Mutations in an antibody Fv against the PGDYG protein of Roseateles asaccharophilus

Target sequence: MSGPPVPLRFRARAEAGFVLSPAQYPALRRVRKRPVEVMVEPVLRPLQLQTPEGPLQLLPGDVILDDGDGRRWGMSRAQLMRRYDCLDPSGQRWRSRPLQAQALQPAQAFEVQLFLHQSALLQGQPDDWLLDYGDGSLGVVAGDVFALSYEILEESV

Starting Fv, with the heavy and light chains each numbered sequentially: VH: QVQLQQSAAELARPGASVKMSCKASGYDVTSNSMHWVKQRPGQGLEWIGYIDIVEGDAEYNQNFKDKTTLTADKSSSTAYMQLNSLTSEDSAVYYCARFRYRYGLDYWGQGTLVTVSA VL: DIVLTQSPASLAVSLGQRATISCRASESVILFDISKMNWFQQTPGQPPKLLIYGASNLYSGVPARFSGSGSGTDFSLNIHPMEEDDTAMYFCQQSRNTPVTFGGGTKLEIK

Backbone model:
Amino acid sequence: MSGPPVPLRFRARAEAGFVLSPAQYPALRRVRKRPVEVMVEPVLRPLQLQTPEGPLQLLPGDVILDDGDGRRWGMSRAQLMRRYDCLDPSGQRWRSRPLQAQALQPAQAFEVQLFLHQSALLQGQPDDWLLDYGDGSLGVVAGDVFALSYEILEESV
Amino acid sequence: QVQLQQSAAELARPGASVKMSCKASGYDVTSNSMHWVKQRPGQGLEWIGYIDIVEGDAEYNQNFKDKTTLTADKSSSTAYMQLNSLTSEDSAVYYCARFRYRYGLDYWGQGTLVTVSA
Amino acid sequence: DIVLTQSPASLAVSLGQRATISCRASESVILFDISKMNWFQQTPGQPPKLLIYGASNLYSGVPARFSGSGSGTDFSLNIHPMEEDDTAMYFCQQSRNTPVTFGGGTKLEIK
Repeated sequence: MSGPPVPLRFRARAEAGFVLSPAQYPALRRVRKRPVEVMVEPVLRPLQLQTPEGPLQLLPGDVILDDGDGRRWGMSRAQLMRRYDCLDPSGQRWRSRPLQAQALQPAQAFEVQLFLHQSALLQGQPDDWLLDYGDGSLGVVAGDVFALSYEILEESV
Repeated sequence: QVQLQQSAAELARPGASVKMSCKASGYDVTSNSMHWVKQRPGQGLEWIGYIDIVEGDAEYNQNFKDKTTLTADKSSSTAYMQLNSLTSEDSAVYYCARFRYRYGLDYWGQGTLVTVSA
Repeated sequence: DIVLTQSPASLAVSLGQRATISCRASESVILFDISKMNWFQQTPGQPPKLLIYGASNLYSGVPARFSGSGSGTDFSLNIHPMEEDDTAMYFCQQSRNTPVTFGGGTKLEIK
């Protein structure tokens, strides 16, 4: 093949569980989400949310999260309720739960194919982190956001 | 086992202040806001507001904004409510309750009776 | 503020019969296609206890003789069959908007 190398690509799955195997990716790290407060807005009509990692298609029933620092992203309502606790009765203020995930910093450009939005292909830069949430979903988190949002866990052998 | 243990009944004079507590145990208090509700004898229930025990941020029913102050101590999992400038209209039972998005106010403390008399 | 109007204010029902309590909201309490309407029971000297959440969902540990129905603005709590332990005050409560509001209550007694 005389073309450029195939980019590093990861694919989310419909089935629950971790997508990435430590045997295949020995550089995987266990991480815990730090408490982050967000404002949540419901998606009432189909829309496309522009993110630094690429466009994300959102459907009615999904949500948009806003961290108050100009960062916005989307997820399903089921993902919101799994990953966040609601603080106010009107459903606008939420705080992340300290759930554990797996994370990989590939140190090169990479792509992530989302399952629920098959046209959504996220772009990761060399300093970005690939997050494996353990529910079949994957995400891309910028390196500076990862440092603020996640704690790397250590285990004794 | 979830518990919301409220402080003992208060007897106070008009113009005084009282501060009551609600100590949470048996669940992760960082996952839920703590709400306060007033019930006067023979009257309905009035929502006072809530506090986020983690950050100490509170939101108030406008009718109680000048009457009440909500605070919290994260390390002891305890929420506090202070009532200021007491009048006979403040004589009531005051409940704390945890909020969960799916269920609403699904667990309540036993209540603190406040009696204001000259 | 969303005003909740309960009716009747008082109700006496024979053992084994059906009790029905109504709650009307001054505006829709729907959020994400879910009615944010809850029902509580309160016996004298006790805090309120959650019976029904989301208009029709039975809270854990609540007997199946309790049921809720309705959507938007008009809601009902049903108790069938009526038992002695059901003598209490009953309140509807909305959490669609702050301030959170409660209905005026219905006193339910054995006839």

Every structure and effect described here comes from a computed prediction of the complex, not from measurement.

1. With heavy aspartate 52 to glycine and light phenylalanine 32 to glutamate installed, the Fv is predicted to be an inferior binder. In the starting design, heavy Asp52 in CDR-H2 forms a salt bridge with target Arg95, while light Phe32 in CDR-L1 packs against target Pro42 and Arg77. Glycine removes the charge and glutamate replaces the ring, so either could be responsible. The mutant has no reliable pose, and the starting design remains the baseline.

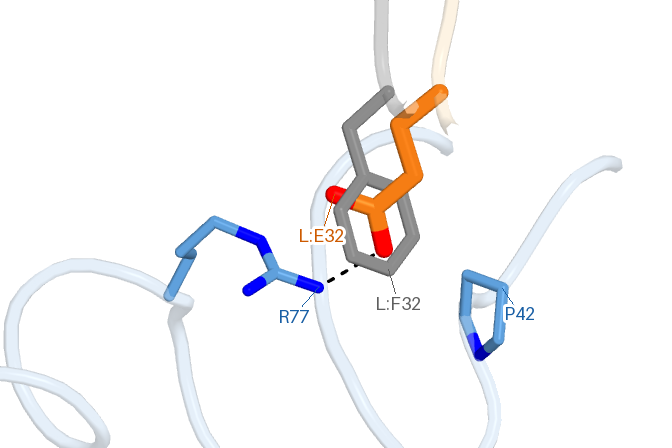
Light phenylalanine 32 to glutamate beside target Pro42 and Arg77, with the old side chain gray, the new one orange and the target's residues blue. In every panel, a dashed line is a polar contact in that particular model; some don't hold up in repeat predictions, and the text doesn't count them.

2. For heavy tyrosine 50 to glutamine, aspartate 52 to histidine and tyrosine 101 to methionine, the predicted binding outlook is strongly negative. Heavy Tyr50 normally lies against target Asp88 and Pro89 and hydrogen bonds to Arg93. Heavy Tyr101, in CDR-H3, fits against target Met81, Cys86, Gly91 and Trp94. Giving up two rings and the charge at heavy 52 probably removes too much at once. The model cannot place this mutant with confidence, and the baseline stands.

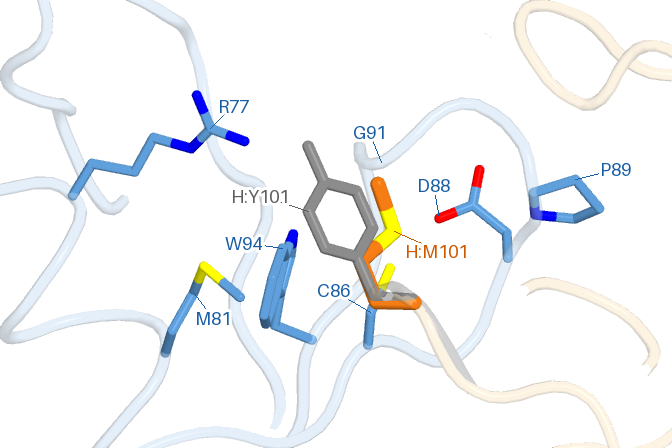
Heavy tyrosine 101 to methionine, laid onto the earlier design's pose, with target Arg77, Met81, Cys86, Asp88, Pro89, Gly91 and Trp94.

3. Where heavy glutamate 55 to aspartate, heavy tyrosine 101 to phenylalanine and light arginine 96 to lysine are made, predicted affinity climbs. Heavy Glu55 only grazes target Glu37, whereas the shorter aspartate forms a salt bridge with target Arg95, despite the like charge of Glu37 nearby. Heavy Phe101 keeps the tyrosine's packing partners, so the hydroxyl appears dispensable. Light Lys96 stays peripheral, but light Leu31 gains packing and light Thr98 a backbone hydrogen bond, both with target Ser90. The salt bridge is a plausible contributor, though its effect is not isolated. All three mutations enter the baseline.

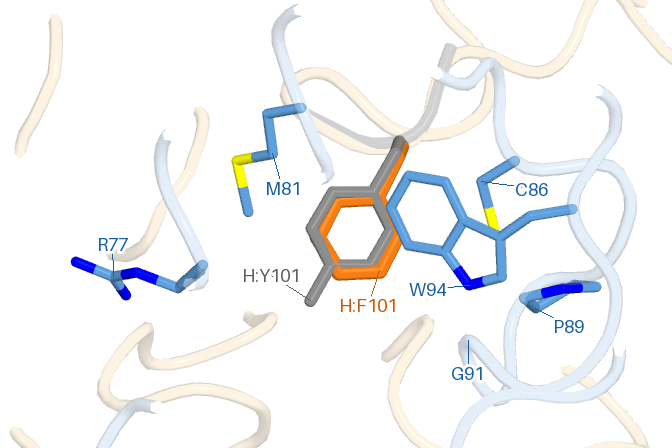
Heavy tyrosine 101 to phenylalanine among target Arg77, Met81, Cys86, Pro89, Gly91 and Trp94.

4. For heavy aspartate 57 to glycine with light serine 95 to tyrosine, the model predicts essentially unaltered binding. Glycine gives up a salt bridge to target Arg93 but also removes a negative charge close to target Glu37, and the two effects may cancel. Light Tyr95, for all its bulk, only brushes target Pro89, as the serine does. Neither mutation is kept.

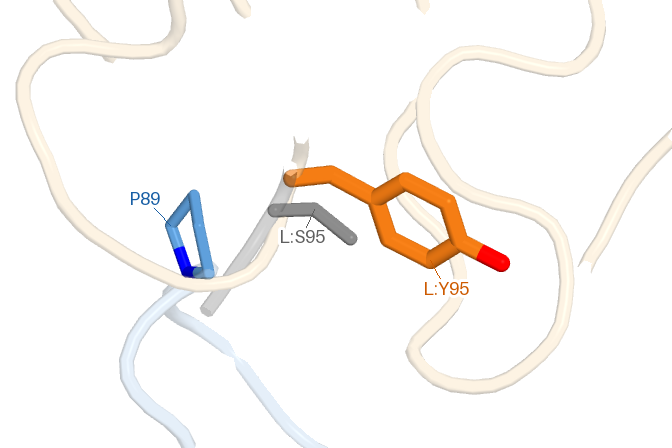
Light serine 95 to tyrosine near target Pro89.

5. Under heavy serine 31 to valine, heavy phenylalanine 99 to isoleucine and light aspartate 33 to asparagine, predicted affinity goes down sharply. In the baseline, heavy Phe99 lies along target Cys86, Leu87, Asp88 and Pro89, where a strand runs into a loop. Isoleucine is hydrophobic too, but its branched shape may not cover that stretch as a flat ring does. Valine also cannot reproduce the hydrogen bond from heavy Ser31 to target Asp85, while light Asp33 has only marginal contacts to lose. No dependable pose emerges, and the baseline is unchanged.

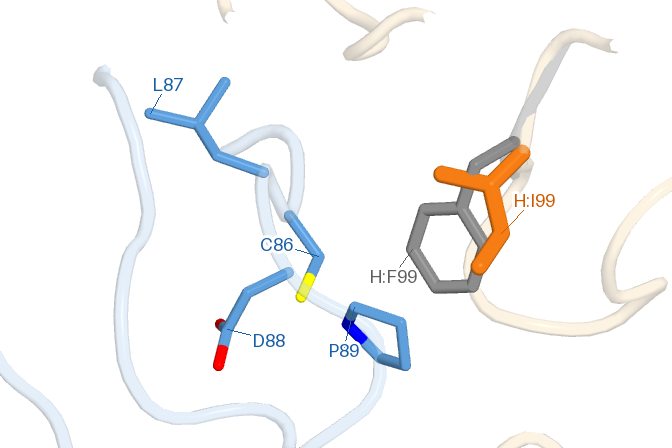
Heavy phenylalanine 99 to isoleucine, laid onto the earlier design's pose, against target Cys86, Leu87, Asp88 and Pro89.

6. With heavy isoleucine 53 to proline and light phenylalanine 32 to tryptophan installed, the Fv is expected to be a superior binder. Light Trp32 retains the phenylalanine's packing against target Pro42, Val63 and Arg77, and its backbone hydrogen bond to Arg77. The larger indole also reaches target Val40, Leu80 and Trp94, covering more of a largely hydrophobic patch between strands and a helix. That is the likeliest source of the gain, although heavy 53, which makes no lasting contact in either form, could act through loop shape. Light Thr98 loses its hydrogen bond to target Ser90. This mutant becomes the baseline.

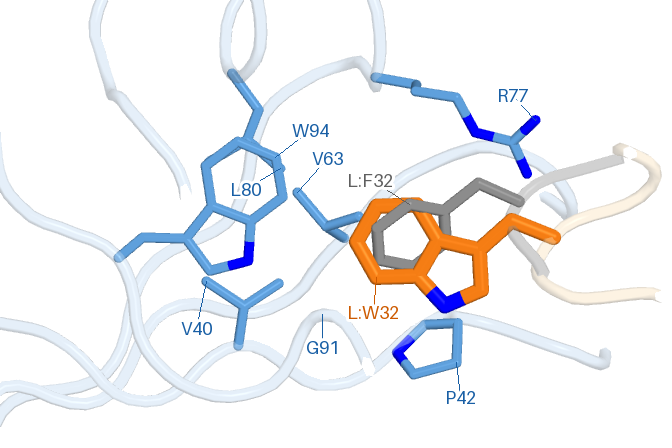
Light phenylalanine 32 to tryptophan among target Val40, Pro42, Val63, Arg77, Leu80, Gly91 and Trp94.

7. For heavy phenylalanine 99 to serine with light aspartate 33 to serine, the computed binding outlook is very poor. A small polar side chain cannot supply the ring's packing along target Cys86 to Pro89, and the model finds no convincing pose. Light Asp33 only skims target Arg77, so heavy 99 is the stronger suspect. Both positions also change in mutant 5, however, so a role for the aspartate remains possible. The baseline stays.

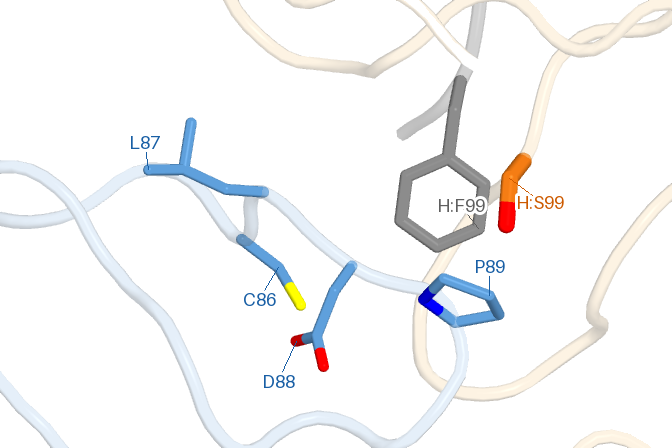
Heavy phenylalanine 99 to serine beside target Cys86, Leu87, Asp88 and Pro89.

8. Where heavy aspartate 52 to glutamate and phenylalanine 99 to valine are made, predicted affinity falls steeply. Heavy Asp52 by now forms salt bridges with both Arg93 and Arg95 on a target strand. Glutamate keeps the charge, but its extra methylene may misplace it. Valine, meanwhile, removes the ring from the target loop, which alone might account for the result. The pose is uncertain, and both mutations are dropped.

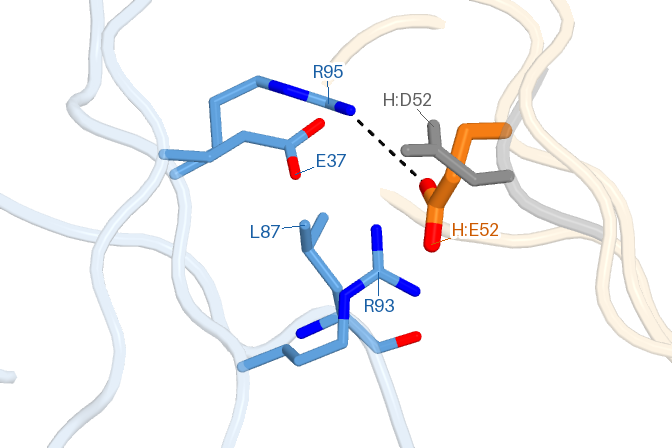
Heavy aspartate 52 to glutamate with target Glu37, Leu87, Arg93 and Arg95.

9. For heavy histidine 35 to tyrosine with heavy aspartate 52 to tryptophan, the model predicts severely impaired binding. Heavy His35 in CDR-H1 rests against target Pro89, where a longer ring may not fit. Tryptophan removes the counter-charge for target Arg93 and Arg95 and adds considerable bulk. Crowding and lost salt bridges are both plausible, but there is no trustworthy pose in which to check. The baseline is retained.

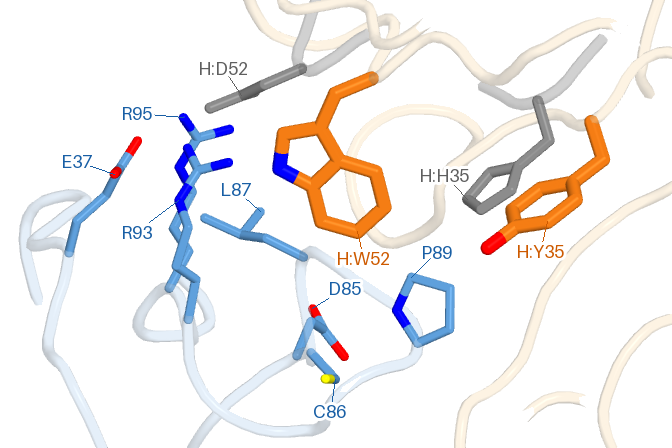
Heavy aspartate 52 to tryptophan and histidine 35 to tyrosine with target Glu37, Asp85, Cys86, Leu87, Pro89, Arg93 and Arg95.

10. Under heavy aspartate 28 to arginine, serine 31 to proline and phenylalanine 101 to alanine, expected affinity goes down a long way. Alanine would vacate the space that heavy Phe101 fills against target Met81, Cys86, Gly91 and Trp94. Proline removes the hydroxyl that bonds to target Asp85 and may distort CDR-H1, while heavy Asp28 has only a glancing contact with target Pro98. The mutant cannot be placed reliably and is set aside. Together with mutant 2, it suggests that heavy 101 needs a ring, though neither tests that alone.

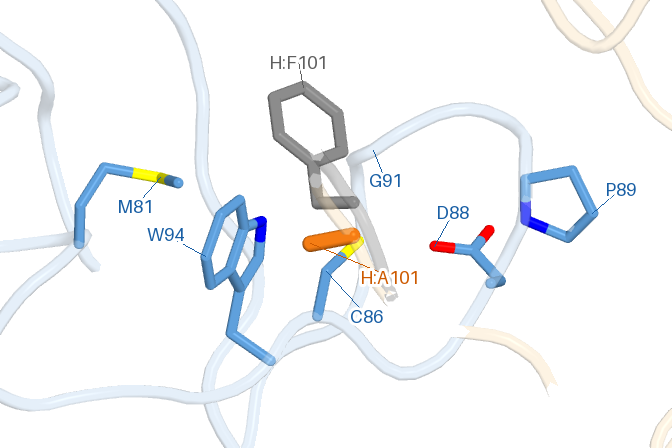
Heavy phenylalanine 101 to alanine among target Met81, Cys86, Asp88, Pro89, Gly91 and Trp94.

11. With heavy aspartate 52 to leucine and phenylalanine 99 to histidine installed, the Fv is predicted to be a far inferior binder. Heavy Leu52 packs against target Leu87 but forfeits both salt bridges. The smaller, more polar His99 holds only target Pro89, letting go of Cys86, Leu87 and Asp88. The damage spreads: heavy Ser33 loses its packing on target Leu87, and the hydrogen bonds from heavy Tyr50 to target Arg93 and from light Trp32 to target Arg77 disappear. A new hydrogen bond from heavy Thr30 to target Arg95 evidently does not compensate, and the baseline stands.

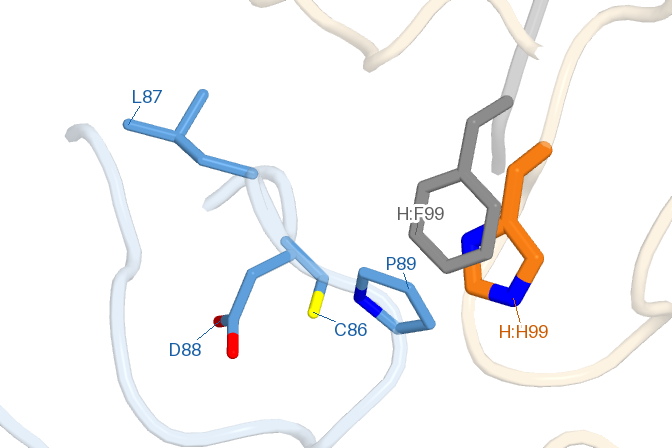
Heavy phenylalanine 99 to histidine beside target Cys86, Leu87, Asp88 and Pro89.

12. For heavy serine 31 to asparagine with heavy tyrosine 50 to phenylalanine, the predicted binding outlook is about neutral. Heavy Asn31 still packs against target Asp85, and heavy Phe50 against target Asp88 and Pro89, but their hydrogen bonds to Asp85 and Arg93, respectively, are gone. Packing seems to matter more here than those bonds, perhaps because water can satisfy the same polar groups. Neither mutation is carried forward.

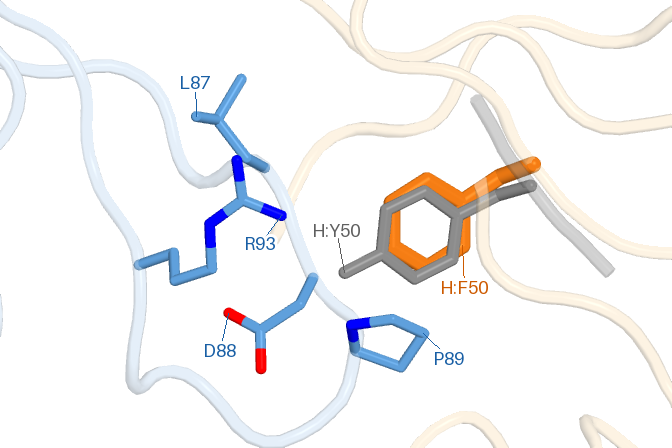
Heavy tyrosine 50 to phenylalanine with target Leu87, Asp88, Pro89 and Arg93.

13. Where heavy serine 33 to threonine and light proline 99 to serine are made, modelled affinity climbs. Heavy Thr33, like the serine, packs on target Leu87 and hydrogen bonds to its backbone. Light 99 has no stable contact before or after, so the mutated residues' own contacts do not explain the gain. Elsewhere, heavy Tyr50 and light Thr98 both gain hydrogen bonds to target Asp88, and Thr98 shifts its packing there from Pro89. Light Trp32 loses its hydrogen bond to target Arg77 and its contact with Trp94. Removing the proline may let CDR-L3 settle differently against the target loop. Both mutations join the baseline.

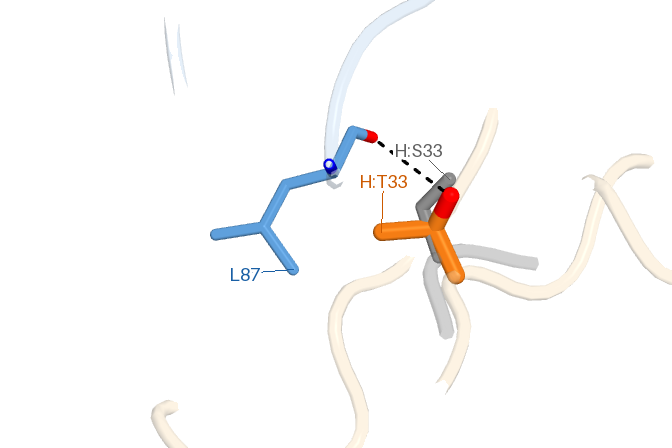
Heavy serine 33 to threonine beside target Leu87.

14. For heavy valine 54 to glycine, heavy arginine 102 to glutamate and light isoleucine 34 to threonine, the model predicts improved binding. Heavy Gly54 gives up most of the valine's contact with target Arg95, and light Thr34 loses a faint one with target Arg77. Heavy 102 packs on target Met81 with either charge. Heavy Asp55 regains the salt bridge to target Arg95 seen in mutant 3, while heavy Ser31 loses its hydrogen bond to target Asp85. Glycine may give the aspartate room, and glutamate may better suit a helix bearing Arg77, but these effects cannot be separated. All three mutations are kept.

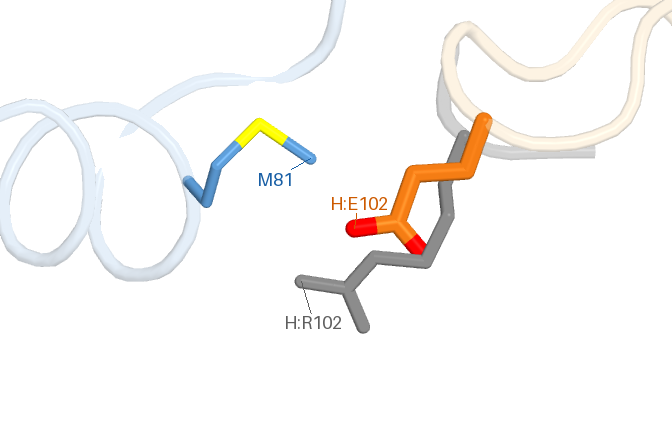
Heavy arginine 102 to glutamate beside target Met81.

Mutant 14 is the best design overall, combining the mutations of mutants 3, 6, 13 and 14. It is predicted to bind far better than the starting Fv, with a confidently modelled interface.

Final sequence: VH: QVQLQQSAAELARPGASVKMSCKASGYDVTSNTMHWVKQRPGQGLEWIGYIDPGDGDAEYNQNFKDKTTLTADKSSSTAYMQLNSLTSEDSAVYYCARFRFEYGLDYWGQGTLVTVSA VL: DIVLTQSPASLAVSLGQRATISCRASESVILWDTSKMNWFQQTPGQPPKLLIYGASNLYSGVPARFSGSGSGTDFSLNIHPMEEDDTAMYFCQQSKNTSVTFGGGTKLEIK

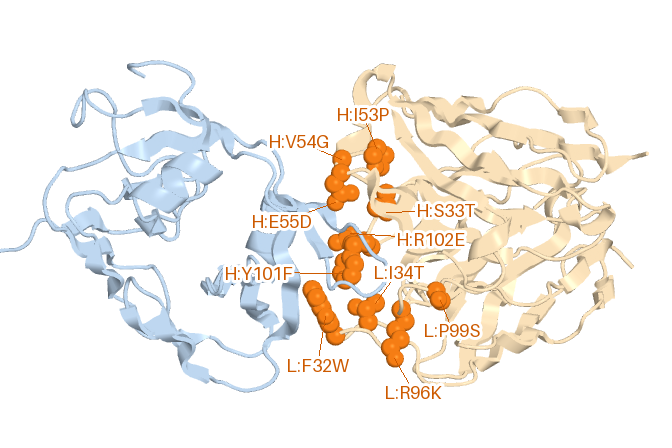
The whole final complex, with the target pale blue, the Fv pale orange and the side chains that differ from the start shown as orange spheres.

The predictions favor a binder that surrounds target Cys86 to Pro89. Phenylalanine at heavy 99 runs along this stretch, with heavy His35, an aromatic ring at heavy 50 and light Val100 closing on Pro89. Small hydroxyl side chains at heavy 33 and light 98 bond to the target's Leu87 backbone and to Asp88. Two neighboring patches favor aromatics: phenylalanine or tyrosine at heavy 101 against target Met81 and Trp94, and tryptophan at light 32 against target Val40, Pro42, Val63 and Leu80. Target Arg93 and Arg95 are best met by aspartates at heavy 52 and 55, even with Glu37 nearby, and in the final model light Asp33 pairs with target Arg77.

The charge at heavy 57 and the hydroxyls at heavy 31, 50 and 101 appear expendable. The predictions argue against replacing heavy Asp52 or Phe99, or removing the ring at heavy 101 or light 32. Every mutant that does so fares worse, although each carries at least one other mutation.